Designing a Minibinder for an Ordospora ADP-Ribosylation Factor Family Protein

An exposed strand edge poses a double chemical problem. Its backbone offers hydrogen bonds that require a precise alignment, while the side chains around it, some oily and some charged, need suitable neighbors of their own. That was the problem on our target, an ADP-ribosylation factor family domain-containing protein from Ordospora.

The target sequence was: MLGICEKLRSGMKMLRNRLFARNFRVVILGSEQSGKSTIVSKVFGQWPKSFRKQKDVDVYEFREGGINYTVYDVSGKRPLKARWDCLYRRSDVMLYCIDSNGSVDDLERSKEDLLSMLYRNIWTRRNMLVLGTKSEVDRAIGSKEMILAMDLLSIADREISCFSVSTENDMNIGMVKMWLKEQYDVAMVD

The starting binder, 66 residues long, was: MKEYKLKVYYADTEETKEYEFDDVEKMFRFIYREVRDEKGFVLVENGDNTMYFKFHSGESLKEFLE

This is the structural model for those sequences.
């Protein structure tokens, strides 16, 4: 009897959160050549509920898998550090896109950009998913090599995942959607 | 059609365990319901090690990855 009442109460709470919860906020960062905009369309859909451009930031609203998202995508060739910092602090989670076929210099620059941003924002902890993009190419590095190259093991205070993905053959795109759902459930449903 | 092979390191007990799944949703539920709360590390070894999950601080994980 008590288990049934608890199940009913939990189900009603989940329904209320779906109807009245604020949008789940996702920032997408990474290098210009990592394919961020294609990742957005594959993960969240081609048709946002709304779109606005605010300087060099594209702001989308999507409904996907029963979740209302606000997605911040920083466009432009030279991202401002303050812009990354602001959007990072504003988000609930972060996607960080890296071309799995980049040169050693490209990977090192992506590492420095990520780690310096996290250091500048040491009091704001967001779970993050590193996406090794363009993983359909034979020479692409895998997630194990990406973890080591990006020094992700040194980040000790949060959940960090790293997936190899491809928008060409949809490799692990469904896994990105499931990761977002798990983060939503932890952050918004309780 | 192929199975997902997981290597899971449990930091509290310092044990490494292996699991197999043929259903991706069951694998995700296992990771987030059984491994996250134990502060484990997960490497999914489906061919080229395409997914990784870290729920705990990671210096000992270098030995696990090697």
């Amino acid at each position: 009897m008590l288990g049934i009442c608890e199940k009913l109460r939990s189900g009603m709470k989940m329904l209320r959160n779906r109807l009245f919860a604020r949008n789940f906020r996702v920032v997408i960062l990474g290098s210009e050549q990592s394919g961020k905009s294609t990742i957005v369309s594959k993960v969240f859909g081609q048709w946002p509920k709304s779109f606005r451009k605010q300087k060099d930031v594209d702001v989308y609203e999507f409904r996907e898998g029963g979740i209302n998202y606000t997605v911040y995508d920083v466009s432009g060739k030279r991202p401002l550090k303050a812009r990354w910092d602001c959007l990072y602090r504003r988000s609930d989670v972060m996607l960080y896109c890296i071309d799995s076929n980049g040169s050693v210099d490209d990977l090192e620059r992506s590492k420095e950009d990520l780690l310096s941003m996290l250091y500048r924002n040491i009091w704001t902890r967001r779970n993050m998913l590193v996406l090794g993009t363009k993983s359909e190419v034979d020479r692409a590095i895998g997630s194990k090599e990406m973890i080591l190259a990006m020094d992700l093991l040194s980040i000790a205070d949060r959940e960090i995942s790293c997936f190899s993905v491809s928008t060409e053959n949809d490799m692990n795109i469904g896994m990105v959607k499931m990761w977002l759902k798990e983060q939503y459930d932890v952050a918004m449903v309780d | 059609m192929k199975e997902y092979k997981l290597k899971v390191y449990y930091a509290d007990t310092e044990e490494t365990k292996e699991y197999e799944f043929d259903d991706v949703e069951k694998m995700f539920r296992f990771i987030y319901r059984e491994v996250r709360d134990e502060k484990g590390f997960v490497l999914v070894e489906n061919g080229d090690n395409t997914m990784y999950f870290k729920f705990h601080s990671g210096e000992s994980l270098k030995e696990f990855l090697e």

Every complex here was modeled, and every binding outcome was predicted rather than measured. Residues numbered above 140 belong to the target, and all the others I mention belong to the binder.

At the start, the binder's fourth strand ran along the target's strand, with T50, Y52 and K54 pairing their backbones with S164, C162 and I160. Its first helix lay against the target helix carrying M175 and M178, and its second reached K144 and L153. Each candidate was made from the best design so far, the working design, and compared with it. Only changes that improved on it were carried forward.

1. M27N replaced a methionine in the binder's first helix that only grazed the target's M175. The predicted effect was weaker binding. N27 made no lasting contact, and its neighbors shifted: F28 reached W179, but Y4 lost M175 and V24 lost M178. The methionine may have supported the helix's packing in a way that a short, polar amide could not.

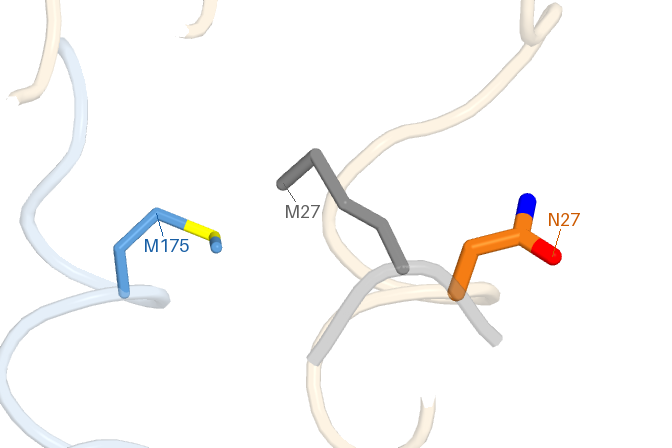
The M27N change is shown near M175, with the old side chain gray, the new one orange and the target's residue blue. Throughout, dashed lines are the polar contacts of just the one model drawn; a bond that most other predictions lack is treated as absent in the text.

2. K62E reversed the charge of a second-helix residue that rested against L153. With this change, the predicted association seemed to hold. Glutamate leaned on the same leucine, suggesting that the contact depended on the side chain's carbon stem more than on its charged tip.

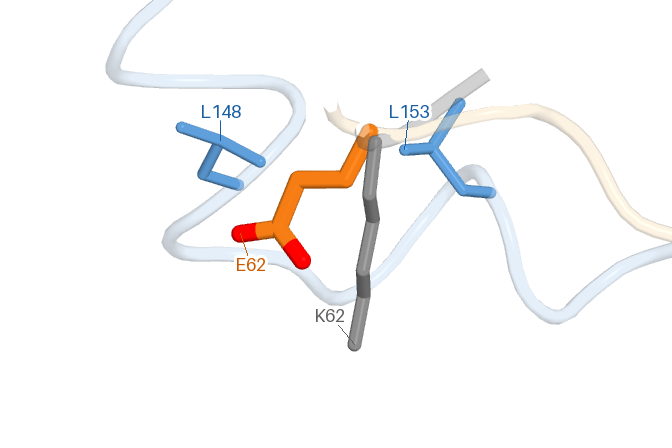
K62E is shown with the target's L148 and L153.

3. F28L/F53T/E59K altered a first-helix ring covering M175 and M178, a strand ring against F163, and a second-helix glutamate with no regular partner. In this variant, the predicted interaction was greatly weakened. The binder could no longer be placed reliably, so there were no new contacts to read. Removing both rings plausibly stripped away much of the hydrophobic interface, though no single change could be blamed.

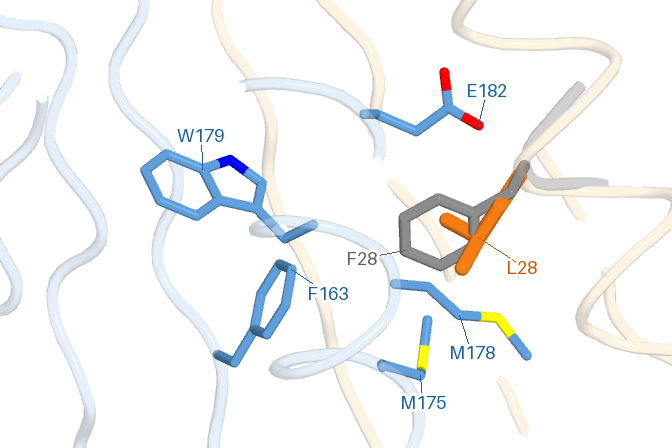
F28L is shown with the target's F163, M175, M178, W179 and E182.

4. F28I changed only the ring covering M175 and M178. The prediction was a regression from the working design. Isoleucine still touched both methionines and also reached E182, but Y4 came away from M175. Being hydrophobic was apparently not enough here: a broad, flat ring probably filled the space better than a smaller, branched chain.

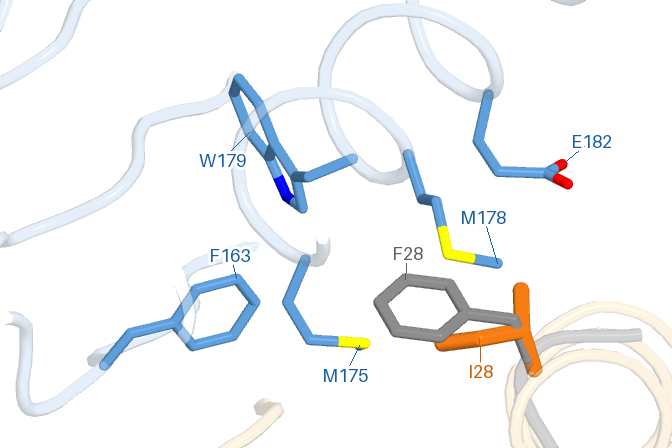
F28I appears among the target's F163, M175, M178, W179 and E182.

5. M51F/F53Y/L61M changed the strand's M51, which touched F163, N172 and M175, and F53, also on F163, along with the second helix's L61, which brushed L153. The expected effect was that binding weakened. F51 kept F163 and M175, lost N172 and made a backbone hydrogen bond to S143. Y53 stayed on F163 and M61 settled against L153, while Y4 lost M175. Extra bulk around F163 may have been awkward, but the changes were not separated.

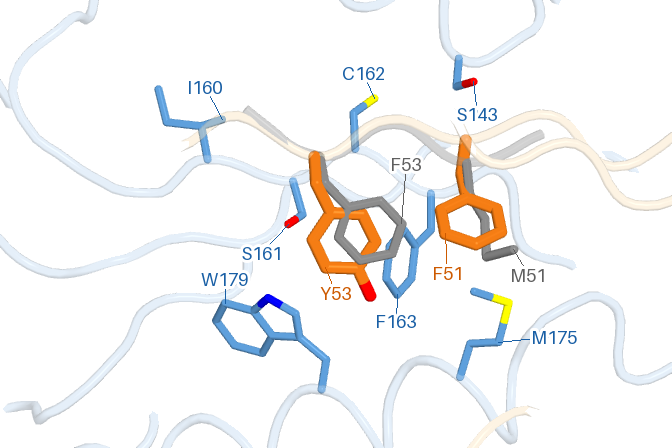
M51F and F53Y are shown with target residues including S143, S161, F163 and M175.

6. V24I/R29D/Y52L involved a first-helix valine on M175 and M178, a nearby arginine with no stable target contact, and the strand tyrosine lying on I147. The modeled association seemed to hold. I24 retained only M175, and D29 stayed unengaged. L52 kept I147 and the pairing with C162, and its backbone also bonded to S161. In this combination, leucine appeared to cover I147 adequately.

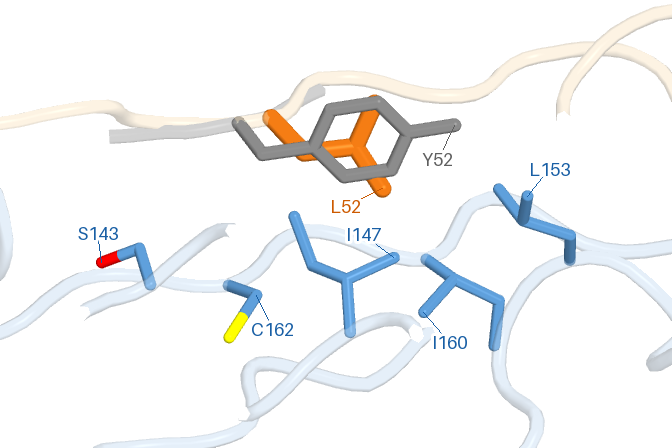
Y52L is shown with target residues including S143, I147 and C162.

7. S57N changed a binder loop serine that sat against A156. In this variant, the predicted interaction was preserved. Asparagine found no consistent partner, while F28 gained W179 elsewhere. Perhaps the serine's contact was worth little, or the gain offset its loss.

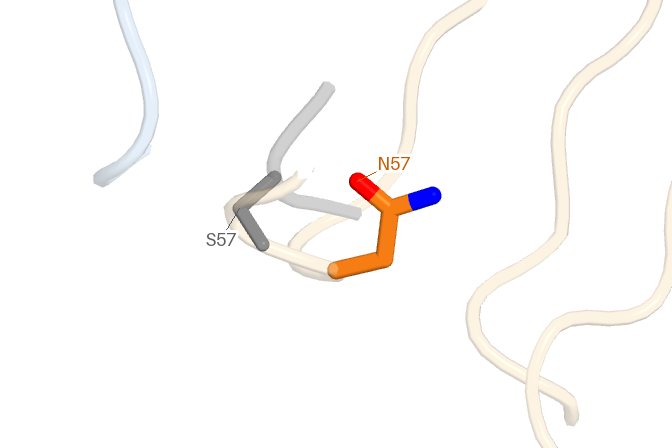
S57N is shown with the old binder laid onto the new pose and no target residue close enough to draw.

8. K54I replaced a strand lysine that lay against L153 and I160 and hydrogen-bonded to the backbone of I155. The prediction was an improvement, and K54I entered the working design. Isoleucine gave up the bond to I155, kept the backbone pairing with I160 and nestled against I147 and L153. Elsewhere, F28 gained W179 and E182. A branched hydrocarbon favors strands, and it probably suited this oily patch better than a charge that prefers water.

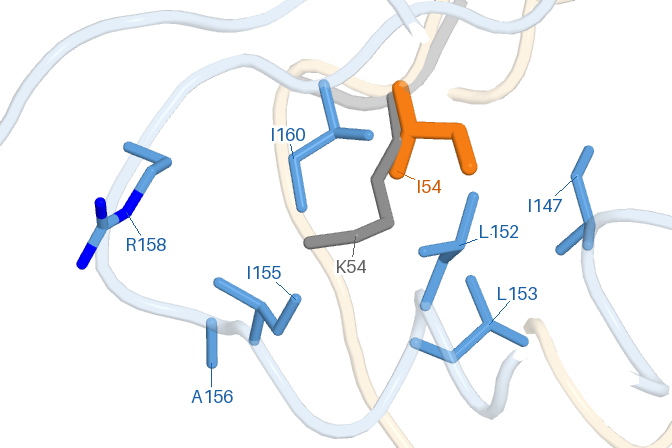
K54I is shown with target residues including I147, L153, I155 and I160.

9. F53H exchanged the strand phenylalanine that rested on the target's F163. Its predicted effect was weaker binding. Histidine still touched F163 and added a hydrogen bond to S161. That bond presumably failed to repay the cost of burying a smaller, more polar ring beside an aromatic partner.

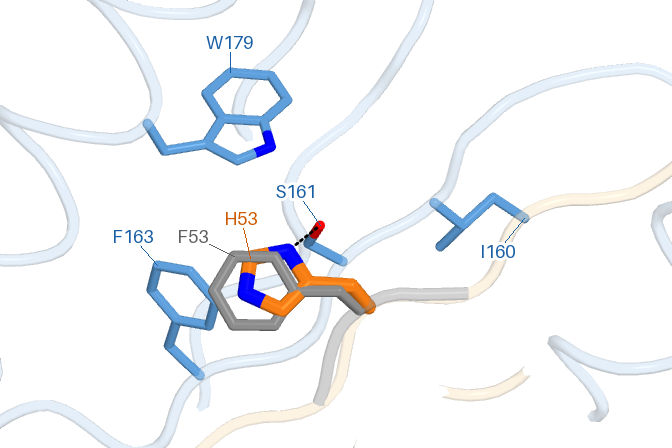
F53H appears beside the target's I160, S161, F163 and W179.

10. R36F/Y52F/S57L changed three regions. In the working design, the first helix's R36 skimmed E159 and V186, Y52 touched S143, K144 and I147, and S57 touched L153 and A156 while bonding to the L153 backbone. The predicted association seemed to deteriorate sharply. F52 kept the tyrosine's contacts, but F36 merely grazed E159, L57 hardly reached A156, and T50 lost a hydrogen bond to N172. The changes at 36 and 57 may have traded useful polarity for poorly buried hydrocarbon.

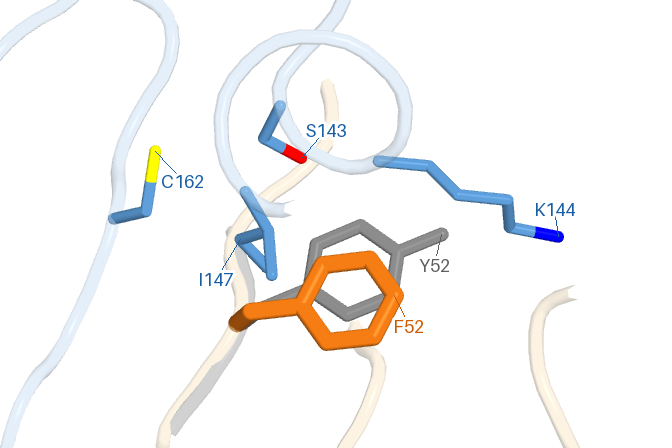
Y52F is shown with the target's S143, K144, I147 and C162.

11. Y32F removed the hydroxyl from a first-helix tyrosine that hydrogen-bonded to E159, W179 and Q183 and leaned on E159 and E182. In this variant, the computed interaction was preserved. The ring lay against W179 and E182, and R36 formed a salt bridge with E159. That bridge may have compensated, or the hydroxyl's bonds may have offered little advantage over bonds to water.

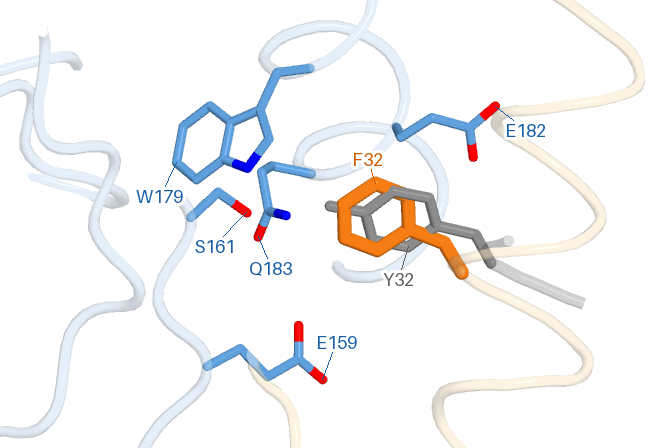
Y32F is shown with target residues including E159, W179, E182 and Q183.

12. Y52F, now alone, changed the tyrosine against S143, K144 and I147. The prediction was essentially no change from the working design. Phenylalanine retained K144, I147 and the pairing with C162, while T50 gained bonds to S143 and lost its bond to N172. The hydroxyl looked dispensable, which pointed to R36F, S57L or the combination as the trouble in candidate 10.

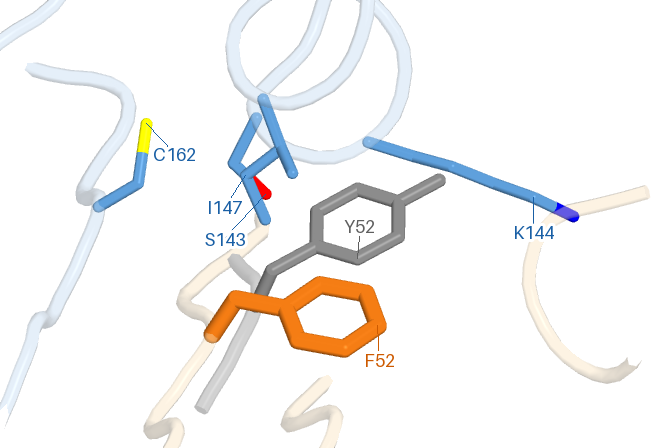
Y52F appears beside the target's S143, K144, I147 and C162.

13. M51V shortened the strand methionine that touched F163, N172 and M175. Binding was predicted to be neither stronger nor weaker. Valine reached only F163, while the binder's M27 settled onto M175. The neighboring methionine may have covered what the shorter side chain left open.

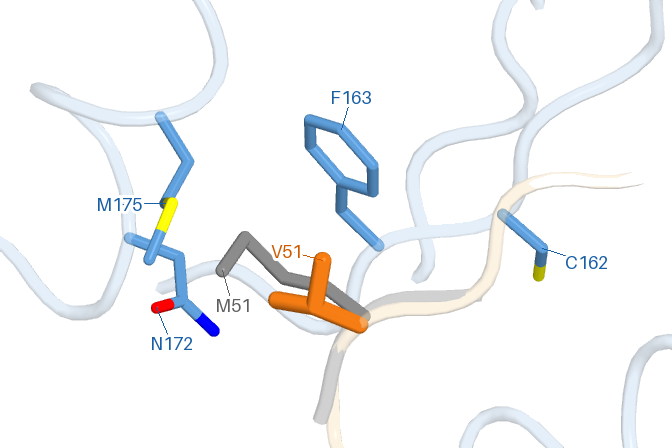
M51V is shown with the target's C162, F163, N172 and M175.

14. Y52R put a positive charge where tyrosine met S143, K144 and I147. With it, the modeled association seemed to deteriorate. Arginine hydrogen-bonded to S143 and kept K144, I147 and the backbone pairing, while S57 lost A156. Since phenylalanine had been tolerated, as had leucine in combination, the likely difficulty was a cation beside the positive K144 and the oily I147.

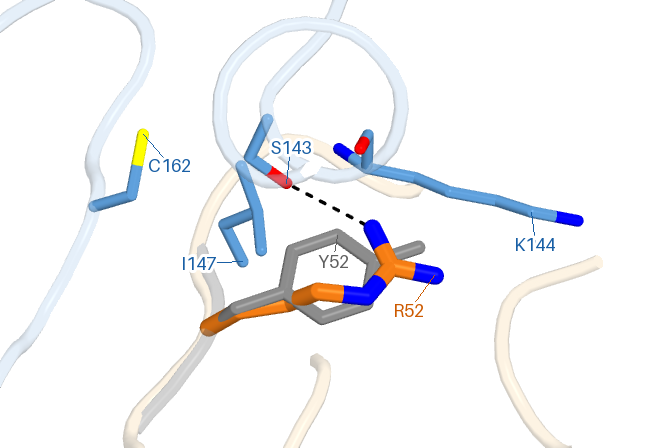
Y52R is shown with the target's S143, K144, I147 and C162.

15. M51L again replaced the methionine lying against F163, N172 and M175. In this variant, the predicted interaction was preserved. Leucine kept the same partners. Together with valine, it suggested that this position accepted aliphatic side chains of several shapes.

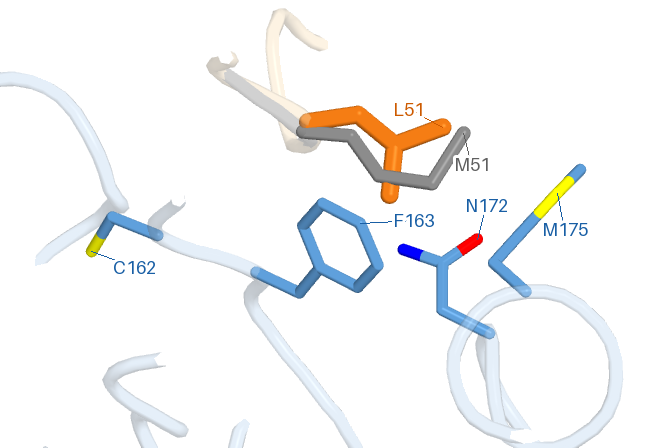
M51L appears beside the target's C162, F163, N172 and M175.

16. V24I/R36N/T50L changed the valine on M175, the arginine skimming E159 and V186, and the strand threonine that paired with S164 and bonded to S143 and N172. The prediction was a large regression from the working design. I24 touched M175 and M178, but N36 had no dependable partner, and L50 kept only its backbone bond to S143. Fraying of the strand pairing at this polar spot was a plausible cause, although losing the arginine could also have mattered.

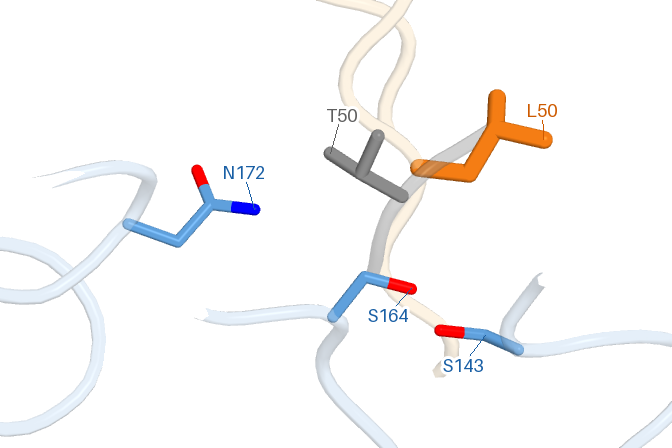
T50L is shown with the target's S143, S164 and N172.

17. H56F/S57D/G58N rewrote the turn into the binder's second helix. H56 and G58 had no persistent target contacts, whereas S57 touched L153 and A156 and bonded to the L153 backbone. The predicted effect was stronger binding, and all three changes joined the working design. F56 lay along D157, R158 and E159, while N58 touched L153 and hydrogen-bonded to the backbones of L153 and I155. D57 disengaged, and R36 formed a salt bridge to E159 as Y32 let go of it. Ring and amide together probably fitted the target's loop better, but their shares remained unknown.

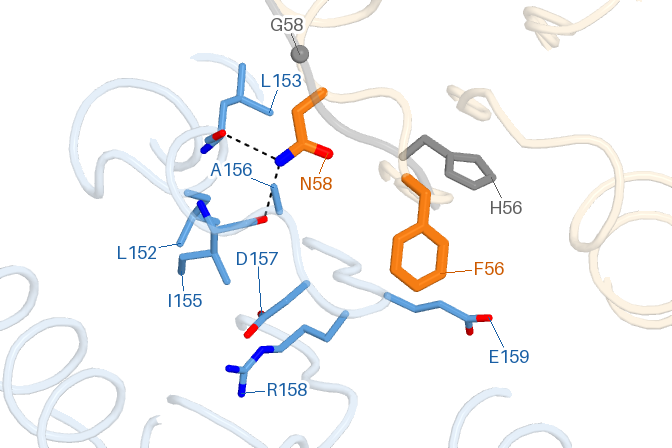
G58N and H56F are shown with target residues including L153, I155, D157, R158 and E159.

18. Y52F/F56P/N58G replaced the tyrosine on S143, K144 and I147, the ring along D157 to E159, and the asparagine bonded to L153 and I155. The predicted association seemed to deteriorate. F52 kept K144, I147 and its backbone pairing, P56 touched A156 and R158, and G58 bonded backbone to backbone with A156. Because Y52F alone had been neutral earlier, the cost probably came from losing the ring at 56, the amide at 58, or both.

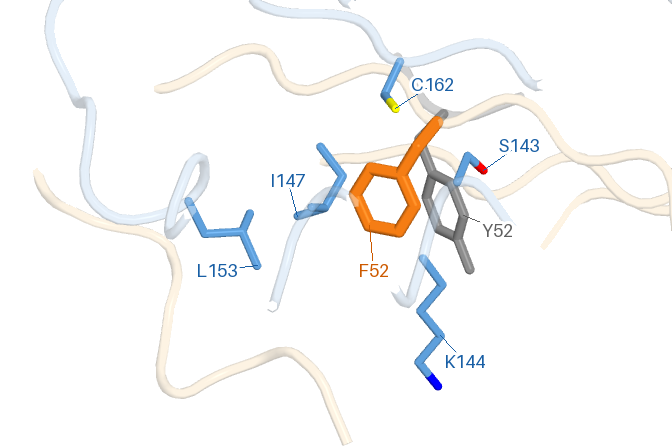
Y52F is shown with the target's S143, K144, I147, L153 and C162.

The best design overall was candidate 17, which carried K54I/H56F/S57D/G58N. It was predicted to bind far better than the starting design, and its interface was modeled with confidence.

Its sequence was: MKEYKLKVYYADTEETKEYEFDDVEKMFRFIYREVRDEKGFVLVENGDNTMYFIFFDNESLKEFLE

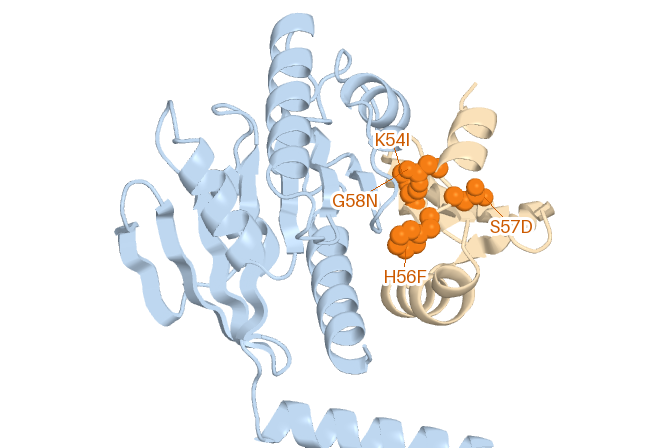
The whole final complex is shown with the target pale blue, the binder pale orange and the side chains that differ from the start as orange spheres.

So what did this target want from a binder? The predictions favored a strand paired with the target's I160 and C162, flanked by hydrophobic side chains. They favored phenylalanine at binder position 28, over M175 and M178, and at 53, against F163, with methionine at 27 in support. At 54, beside the patch formed by I147, L153 and I160, isoleucine was preferred to lysine. Along the target's loop, they favored the combination of an aromatic ring at 56, aspartate at 57 and an amide at 58 that could reach exposed backbone.

Other positions allowed some freedom. Methionine, leucine or valine served at 51, tyrosine or phenylalanine at 32 and 52, and either charge at 62. The predictions argued against a smaller side chain at 28, a polar one at 27 or 53, and a positive charge at 52. More tentatively, since these positions were changed only in combination, they favored keeping threonine at 50 and arginine at 36, the latter within reach of the target's acidic E159.